Tuning an antibody against the YcgL domain protein CPS_3517

The target is the YcgL domain-containing protein CPS_3517 from Colwellia psychrerythraea.

Target sequence (residues unprefixed): MLCAIYKSARKAQTYLFVNKRDDFSSVPEGLMKTFGTPNLVTLINLATKDKLAMADLEKVKKNLIEKGFYLQLPPPQEDLLKEHKAAMAAEKEQGEL

Starting antibody Fv (heavy chain H:, light chain L:, each numbered sequentially): VH: QVQLVQSGAEVKKPGASVKVSCKASGYTFTLYDTHWVRQAPGQGLEWMGYIEDKSGEAKYHQNFKDRVTMTRDTSISTAYMELSRLRSDDTAVYYCAREQPISTVLLGFDYWGQGTTVTVSS VL: DIVMSQSPSSLSASVGDRVTITCKSSQSVYDSRAGLNLLAWYQQKPGKSPKLLIYWADARDSGVPDRFSGSGSGTDFTLTISSLQPEDFATYYCQQVYKGPTFGQGTKLEIK

Backbone model:
């Protein structure tokens, strides 16, 4: 399974995977506008990979089959983790019963 | 082909529990979050919670967290939602739906089960 | 919860009409990391489960006819049906998926 990987000129650590080099026809127009000029990083054979950095290989494969593209973003903000930890701490202080 | 098939209609008395099943086929079950949404007669859609694809951990909307349990059996690609201490206003159609995040960006629910009618009456 | 308010609650229109349904969120559903508005639109026909029409505010899901289009940003969003067909009789829901998914109350579209 071959794919082309592009880096966003506008968004740091943001990559777009498509099934065919220079073919963005399956990518929503709104995504292409916010992604900006796609800069080709590499062509890769996903069938020869065990894993990808910062991406779930199986999710990438499935998105390419089902939607024709995959969008890789940087990791989620830590603010969600802080909110989760605070909620867990509050729950513990209330105790059981 | 992607399909979610739910268990049949249920009639329950107040105070009872109901467990609805949702069997997935045509896709790798553990790569997608499974959500539960209900719809009371003539009313809108109400999100209840979901099971995360990787961990199998359930997260519940505040309104249901004291009464709902969401589980799954990955060996048969089936999700379950159990609602306890039923009241008459729990009468609704209960849907399972799948969601595929692209990285951590959500698209919404692209496939839904056919719905399970739960009627709570004395 | 992010509250989603739809307008109108119901409407009647004729085949061939242009129909506009609005959805307003109580807070922004714009994900600045992605540069996308995390808003979806669904169609639900009587006795059927909902069907995804639009995701990310303006992206049509696979198989959705071109007459359906989405627009808007931040808190204000619009679903447009450019030339209404008899099969478009349904209730339409918006949904945000930015922070714990919530649905608008629905807009019932009746075809005269």
């Amino acid at each position: 399974m071959l794919c082309a990987i592009y880096k966003s000129a506008r968004k740091a650590q943001t990559y777009l995977f498509v099934n065919k080099r220079d073919d963005f026809s399956s990518v929503p127009e709104g995504l292409m506008k916010t992604f900006g000029t796609p800069n080709l990083v590499t062509l890769i054979n996903l069938a020869t990979k065990d894993k990808l950095a910062m991406a779930d290989l199986e999710k990438v494969k499935k998105n390419l089959i089902e939607k024709g593209f995959y969008l890789q973003l940087p990791p989620p903000q830590e603010d969600l983790l802080k909110e989760h930890k605070a909620a867990m701490a509050a729950e513990k202080e209330q105790g059981e019963l | 082909q992607v399909q979610l098939v739910q268990s049949g209609a249920e009639v329950k008395k107040p105070g009872a529990s109901v467990k609805v099943s949702c069997k997935a086929s045509g896709y790798t079950f553990t790569l997608y979050d499974t959500h539960w949404v209900r719809q009371a007669p003539g009313q809108g859609l109400e999100w209840m919670g979901y099971i995360e694809d990787k961990s199998g951990e359930a997260k519940y909307h505040q309104n249901f967290k004291d009464r709902v349990t969401m589980t799954r059996d990955t060996s048969i690609s089936t999700a379950y939602m159990e609602l306890s201490r039923l009241r008459s206003d729990d009468t609704a159609v209960y849907y399972c739906a799948r969601e595929q995040p692209i990285s951590t960006v959500l698209l919404g629910f692209d496939y839904w089960g056919q719905g399970t009618t739960v009627t709570v009456s004395s | 919860d992010i509250v989603m308010s739809q307008s109108p609650s119901s409407l009647s229109a004729s085949v061939g009409d242009r129909v506009t349904i609005t959805c307003k969120s109580s807070q922004s559903v714009y994900d600045s990391r992605a540069g996308l508005n995390l808003l979806a639109w669904y169609q639900q026909k009587p006795g059927k489960s909902p069907k995804l029409l639009i995701y990310w505010a303006d992206a049509r899901d696979s198989g959705v006819p071109d007459r359906f289009s989405g627009s808007g940003s931040g808190t204000d969003f619009t679903l447009t049906i450019s030339s209404l067909q008899p099969e478009d009789f349904a209730t339409y829901y918006c949904q945000q998926v930015y922070k714990g998914p919530t649905f608008g109350q629905g807009t019932k579209l009746e075809i005269k």

All structures and outcomes here are computed predictions, not laboratory measurements.

Round 1 pairs H:Leu106Pro with L:Val97Leu, and the predicted effect is negative. Neither original residue, in CDR-H3 and CDR-L3 respectively, holds a steady target contact, and the variant cannot be placed reliably, so the contacts offer no explanation.

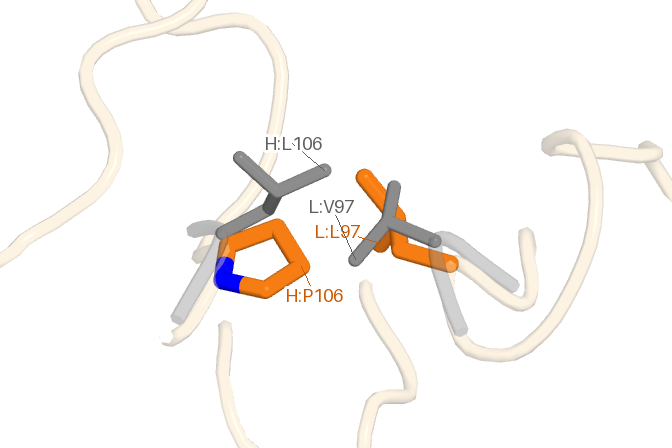
H:Leu106Pro and L:Val97Leu, with old side chains gray and new ones orange; target residues, blue in close-ups, are too distant to draw. Throughout, dashed lines are the polar contacts of just the one model drawn; the description keeps to bonds found in a majority of the models.

In round 2, H:Pro101Ser and L:Leu38Phe are predicted to impair binding. The CDR-H3 proline only grazes Lys59 and Asn63, while the CDR-L1 leucine has no lasting target contact. The variant's position is uncertain, leaving the cause open.

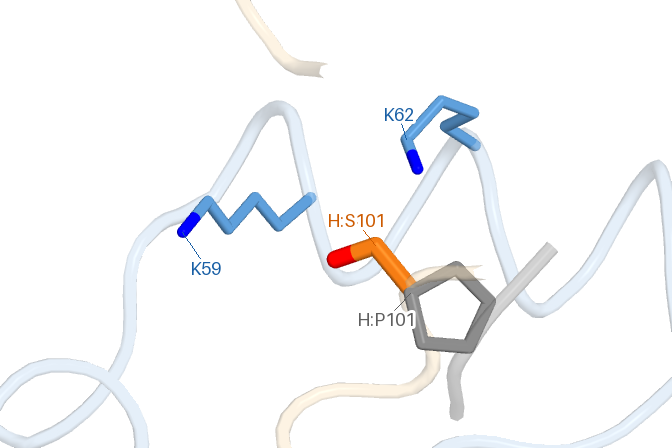
H:Pro101Ser beside Lys59 and Lys62.

Round 3 tries H:Gln100Glu and H:Ser103Gly, which are predicted to be tolerated, without gain. The glutamate keeps glutamine's hydrogen bond to Asn63 but puts negative charge near Glu66. Where serine skimmed Tyr70 through Leu73, glycine makes a backbone hydrogen bond to Asn63. The pose shifts and H:Tyr32 loses its bond to Glu66, so gains and costs may cancel.

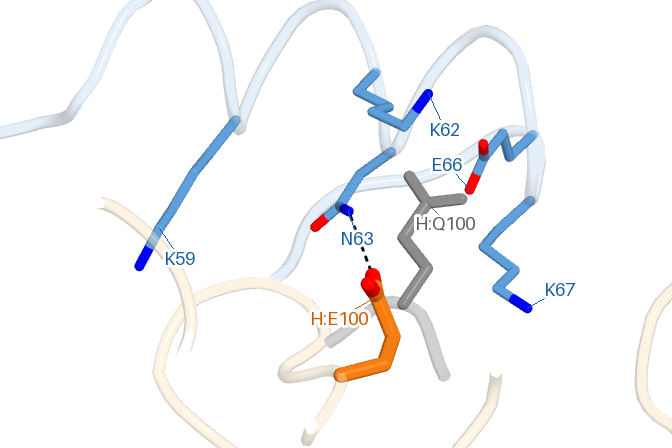
H:Gln100Glu among Lys62, Asn63, Glu66 and Lys67.

H:Gln100Met and H:Ser103Thr, in round 4, are predicted to be harmful. Methionine lacks the amide suited to bonding with Asn63, and threonine adds a branch near Tyr70 and Leu71. Either might matter, but there is no dependable pose to check.

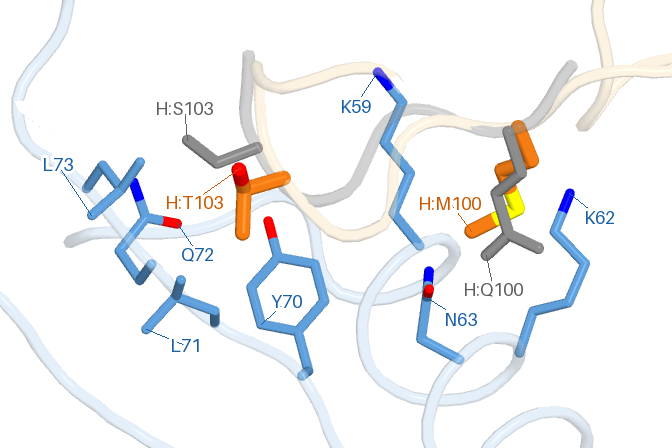
H:Gln100Met and H:Ser103Thr with Asn63 and Tyr70 through Leu73.

Round 5 combines H:Pro101Ser with L:Val97Leu and is predicted to improve binding, giving a new incumbent. Unlike proline, H:Ser101 makes backbone hydrogen bonds to Lys62 and Asn63. Nearby, H:Ile102 gains packing against Lys67 and H:Ser103 against Tyr70, while L:Leu97 still has no steady contact. Removing proline frees a backbone NH and may let the loop settle. Both mutations appeared earlier in losing pairs, so context matters.

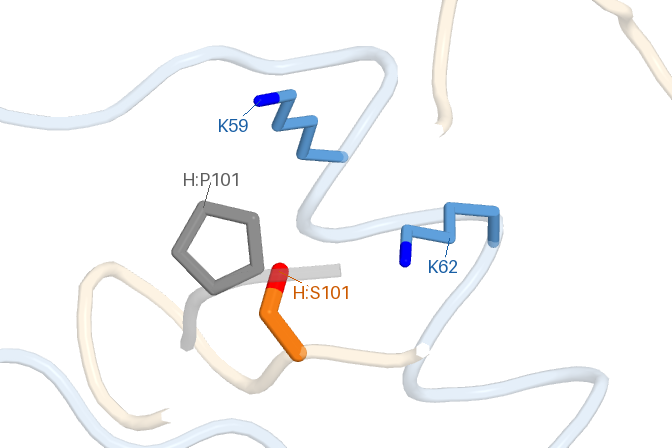
H:Pro101Ser beside Lys59 and Lys62.

For round 6, H:Asp53Tyr and H:Ser101Glu, the predicted effect is negative. The salt bridge to Lys59 passes from H:Asp53 in CDR-H2 to the new glutamate, leaving the tyrosine just brushing that lysine. Serine's backbone bonds disappear, the pose shifts and H:Tyr32 releases Glu66, which looks like a poor exchange.

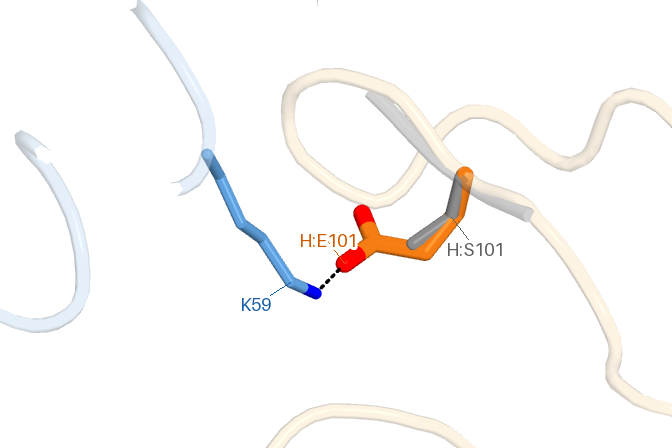
H:Ser101Glu near Lys59, with the old binder laid onto the new pose.

Round 7 brings H:Ser103Ile and L:Ser32Trp, predicted to be severely damaging. The heavy-chain serine rested against Tyr70, and the CDR-L1 serine made a backbone hydrogen bond to Lys11. Bulky replacements may not fit, though no reliable pose emerges to show it.

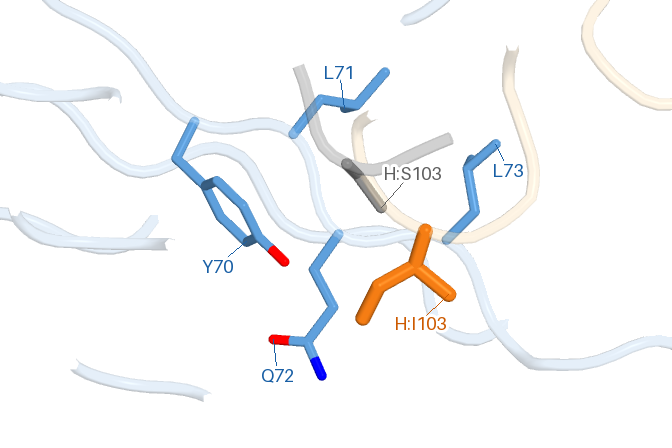
H:Ser103Ile alongside Tyr70 through Leu73.

In round 8, H:Ser101Glu and L:Arg33Tyr are predicted to impair binding greatly. Glutamate bridges to Lys59 and keeps the backbone bond to Asn63, but not to Lys62. Tyrosine preserves arginine's contacts with Leu73 and Pro74 and adds Pro76, but both it and L:Ser32 let go of Lys11. The pose shifts to engage Lys85 and Met88, apparently no substitute for lost CDR-H3 packing against Lys67 and Tyr70.

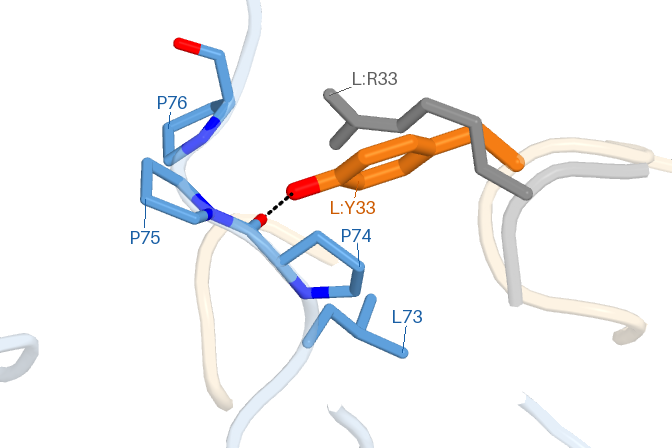
L:Arg33Tyr by Leu73 through Pro76, with the old binder overlaid on the new pose.

Round 9 introduces H:Ser103Gly and L:Lys99Asn. The predicted effect is strongly positive, and this becomes the incumbent. Glycine trades serine's packing against Tyr70 for a backbone hydrogen bond to Asn63, while the CDR-L3 position has no steady contact before or after. Glycine's flexibility plausibly helps the backbone reach Asn63, consistent with the setbacks involving threonine and isoleucine here, but its contribution is not isolated.

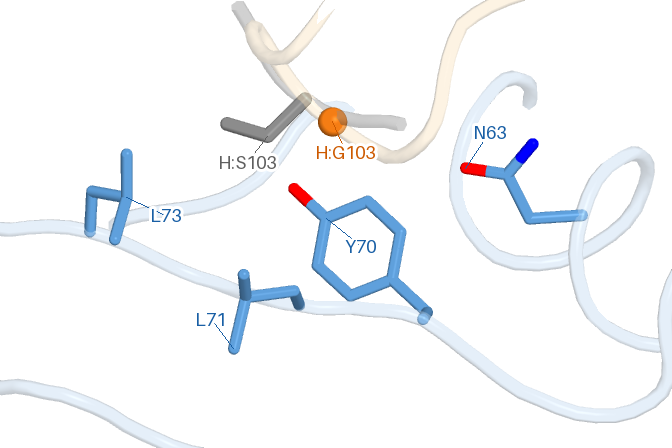
H:Ser103Gly with Asn63, Tyr70, Leu71 and Leu73.

L:Gly35Met and L:Asp58His, in round 10, are predicted to be harmful. Glancing contacts become real packing, methionine against Thr34 and histidine against Gly30, yet L:Leu36 loses the target's Leu31. The added bulk may hold the light chain off this helix.

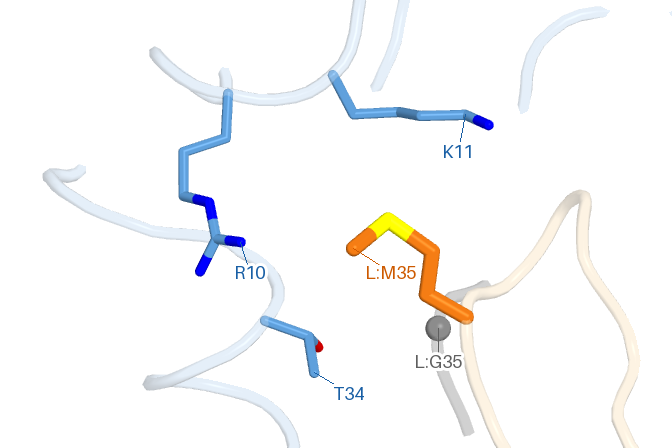
L:Gly35Met near Arg10, Lys11 and Thr34.

Round 11 tests H:Leu106Pro and H:Phe109Leu, which are predicted to be harmless but are not kept. Neither CDR-H3 position steadily engages the target in either form. A close approach between the like charges of H:Asp110 and Glu66 disappears, without evident benefit.

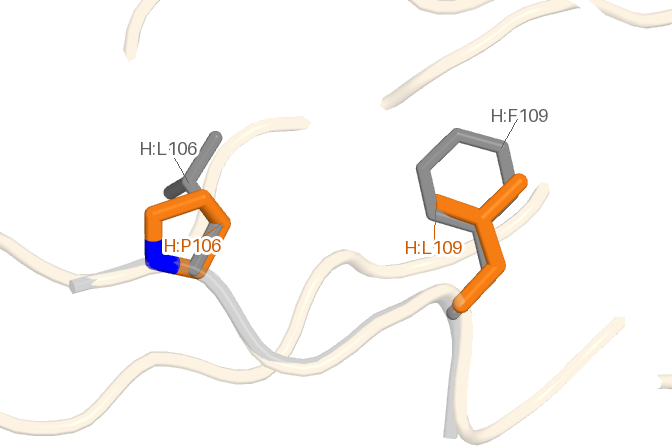
H:Leu106Pro and H:Phe109Leu, with no target residue close enough to draw.

With H:Thr104Val and L:Asp61Glu in round 12, the predicted effect is neutral and the incumbent stays. Valine grazes Leu73 as threonine did, and glutamate preserves the CDR-L2 salt bridge to Lys67, suggesting that either acid can reach this flexible lysine.

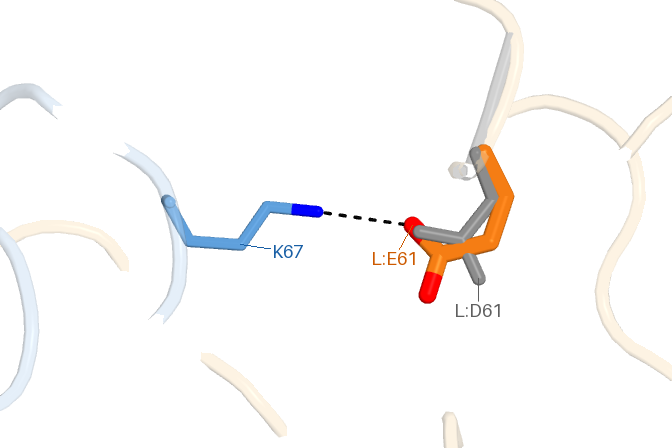
L:Asp61Glu beside Lys67.

Round 13 pairs L:Arg33Tyr with L:Gly35Asp and is predicted to impair binding. Tyrosine keeps Leu73 and adds Lys11, Pro74 and Pro76. Aspartate bridges to Lys11 and presses on Thr34, which glycine hardly reached. Losses elsewhere may outweigh this: H:Val105 leaves Leu73, L:Ser32 leaves Lys11, and H:Lys54 loses its salt bridge to Asp56.

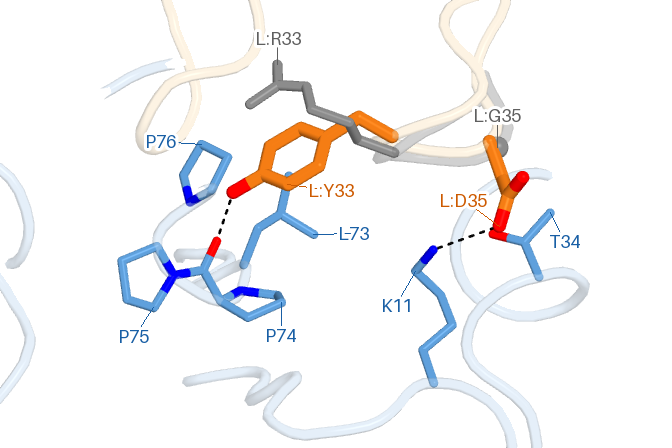
L:Arg33Tyr and L:Gly35Asp with Lys11, Thr34 and Leu73 through Pro76, the old binder overlaid on the new pose.

In round 14, L:Gly35Ser and L:Ala59Gly are predicted to be damaging. Serine gains a hydrogen bond to Lys11 and packing against Thr34, but removing alanine's methyl loosens contact with Pro28. Although CDR-H3 picks up Lys67 and Gln77 contacts, H:Val105 leaves Leu73 and the CDR-H2 salt bridges to Lys59 and Asp56 break, possibly the greater cost.

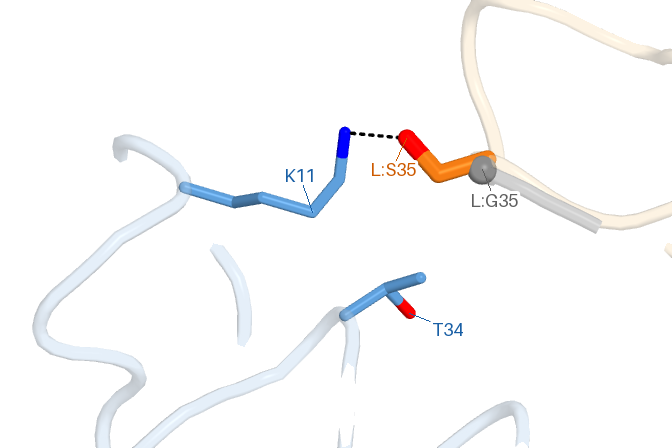
L:Gly35Ser near Lys11 and Thr34, with the old binder laid onto the new pose.

Round 15 tries H:Ser101Tyr and L:Ser32Pro, with a negative predicted effect. The positions keep their backbone bonds to Asn63 and Lys11 respectively, and the tyrosine now lies against Lys59 and Lys62. The CDR-H2 salt bridges break again, perhaps because the ring crowds that part of the helix.

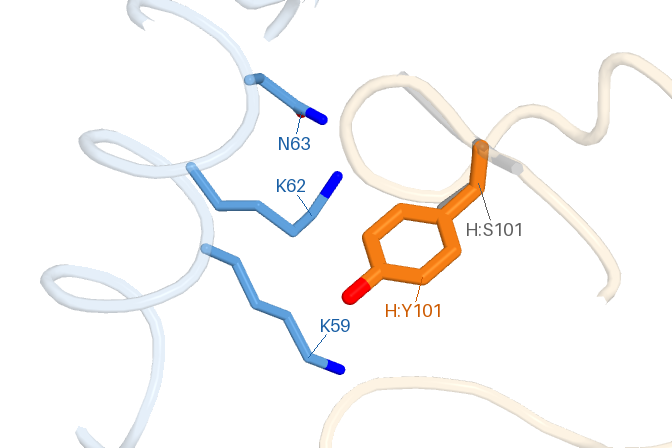
H:Ser101Tyr with Lys59, Lys62 and Asn63.

H:Leu107Trp and L:Trp56Lys, in round 16, are predicted to be very harmful. L:Trp56 covered a hydrophobic patch formed by the target's Pro28, Leu31 and Phe69, a poor home for charged lysine. H:Leu107 only brushed Lys67, but tryptophan there could crowd its neighbors. With no trustworthy pose, both explanations remain tentative.

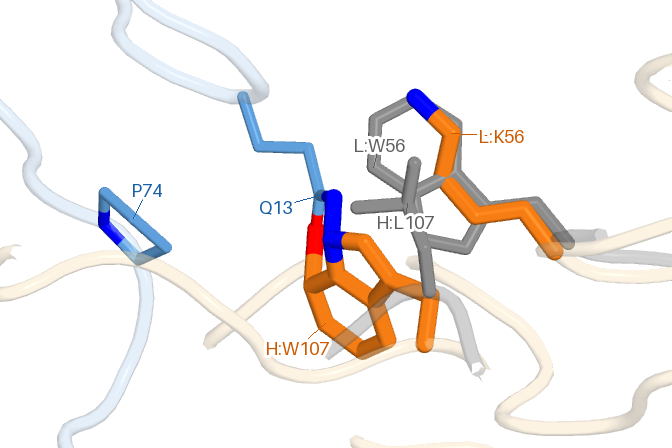
L:Trp56Lys and H:Leu107Trp with Gln13 and Pro74, the old binder overlaid on the new pose.

Round 17 combines H:Glu99Leu with H:Leu106Pro, a pair predicted to be advantageous and carried forward. Neither position has a steady target contact before or after, though L:Gly35 gains a backbone hydrogen bond to Thr34. The contacts explain little; a change in the shape or stiffness of CDR-H3 is one possibility.

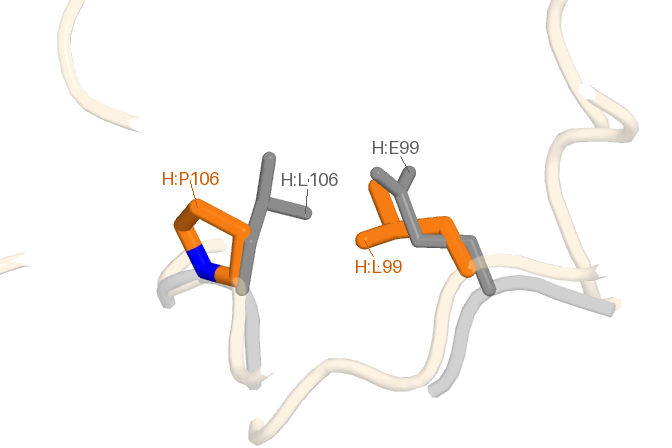
H:Glu99Leu and H:Leu106Pro, with no target residue close enough to draw.

In round 18, H:Ser101Tyr and L:Leu36Ile are predicted to impair binding. Tyrosine retains the backbone bond to Asn63, but isoleucine scarcely reaches the target's Leu31, where leucine sat snugly. The pose shifts, bringing the heavy chain onto Met88, while L:Trp56 also loses Leu31 and the CDR-H2 salt bridges open. Either the ring's bulk or the altered branching could be responsible.

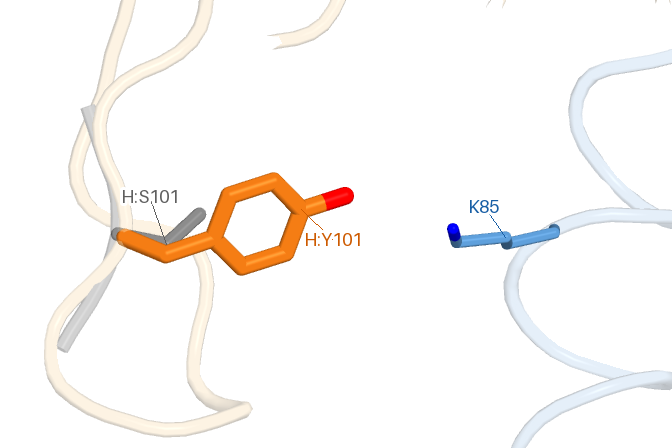
H:Ser101Tyr with Lys85, the old binder laid onto the new pose.

Round 19 brings H:Thr104Val and L:Ala59Ser, predicted to be tolerated, and the incumbent stands. Valine skims Leu73 as threonine did, and serine keeps alanine's packing against Pro28. The bridge from H:Lys54 to Asp56 is lost, suggesting that it is dispensable.

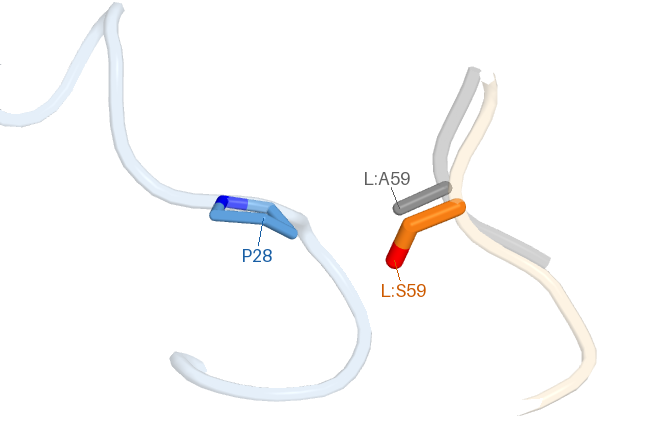
L:Ala59Ser beside Pro28.

The best design is the one from round 17, predicted to bind far better than the start. It carries H:Glu99Leu, H:Pro101Ser, H:Ser103Gly, H:Leu106Pro, L:Val97Leu and L:Lys99Asn.

Final sequence: VH: QVQLVQSGAEVKKPGASVKVSCKASGYTFTLYDTHWVRQAPGQGLEWMGYIEDKSGEAKYHQNFKDRVTMTRDTSISTAYMELSRLRSDDTAVYYCARLQSIGTVPLGFDYWGQGTTVTVSS VL: DIVMSQSPSSLSASVGDRVTITCKSSQSVYDSRAGLNLLAWYQQKPGKSPKLLIYWADARDSGVPDRFSGSGSGTDFTLTISSLQPEDFATYYCQQLYNGPTFGQGTKLEIK

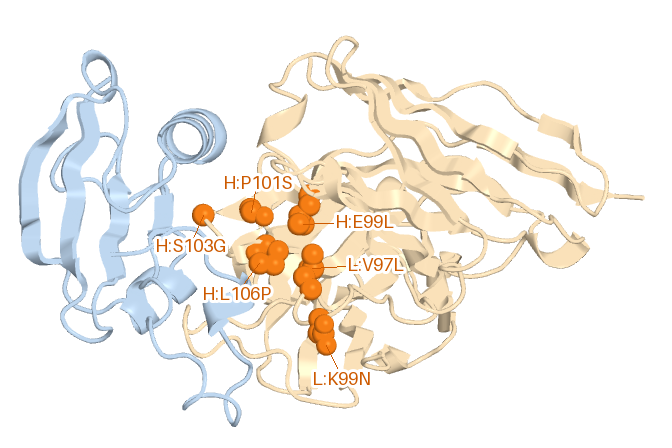
The final complex, with the target pale blue, the binder pale orange and side chains that differ from the start as orange spheres.

Against this target, the predictions favor a CDR-H3 whose backbone can hydrogen bond to Asn63. Small residues, H:Ser101 and H:Gly103, flank the hydrophobic H:Ile102, which lies against Asn63, Lys67 and Phe69 through Leu71, while H:Val105 covers Leu73. Polar H:Gln100 bonds to Lys62 and Glu66. Around them, the best design keeps complementary charges: H:Asp53 for Lys59, H:Arg98 for Glu66 and L:Asp61 for Lys67, where glutamate also appears acceptable.

On the light chain, the predictions favor aromatic L:Trp56 over Pro28, Leu31 and Phe69, supported by L:Tyr55, L:Leu36 and alanine or serine at L:59. They also favor keeping L:Ser32 and L:Gly35, with their backbone bonds to Lys11 and Thr34.

Because mutations came in pairs, individual blame is uncertain, but the predictions disfavor glutamate or tyrosine at H:101, branched residues at H:103, tyrosine at L:33, larger residues at L:35 and lysine at L:56. New local contacts are not expected to help when they cost the binder its fit across the rest of the site.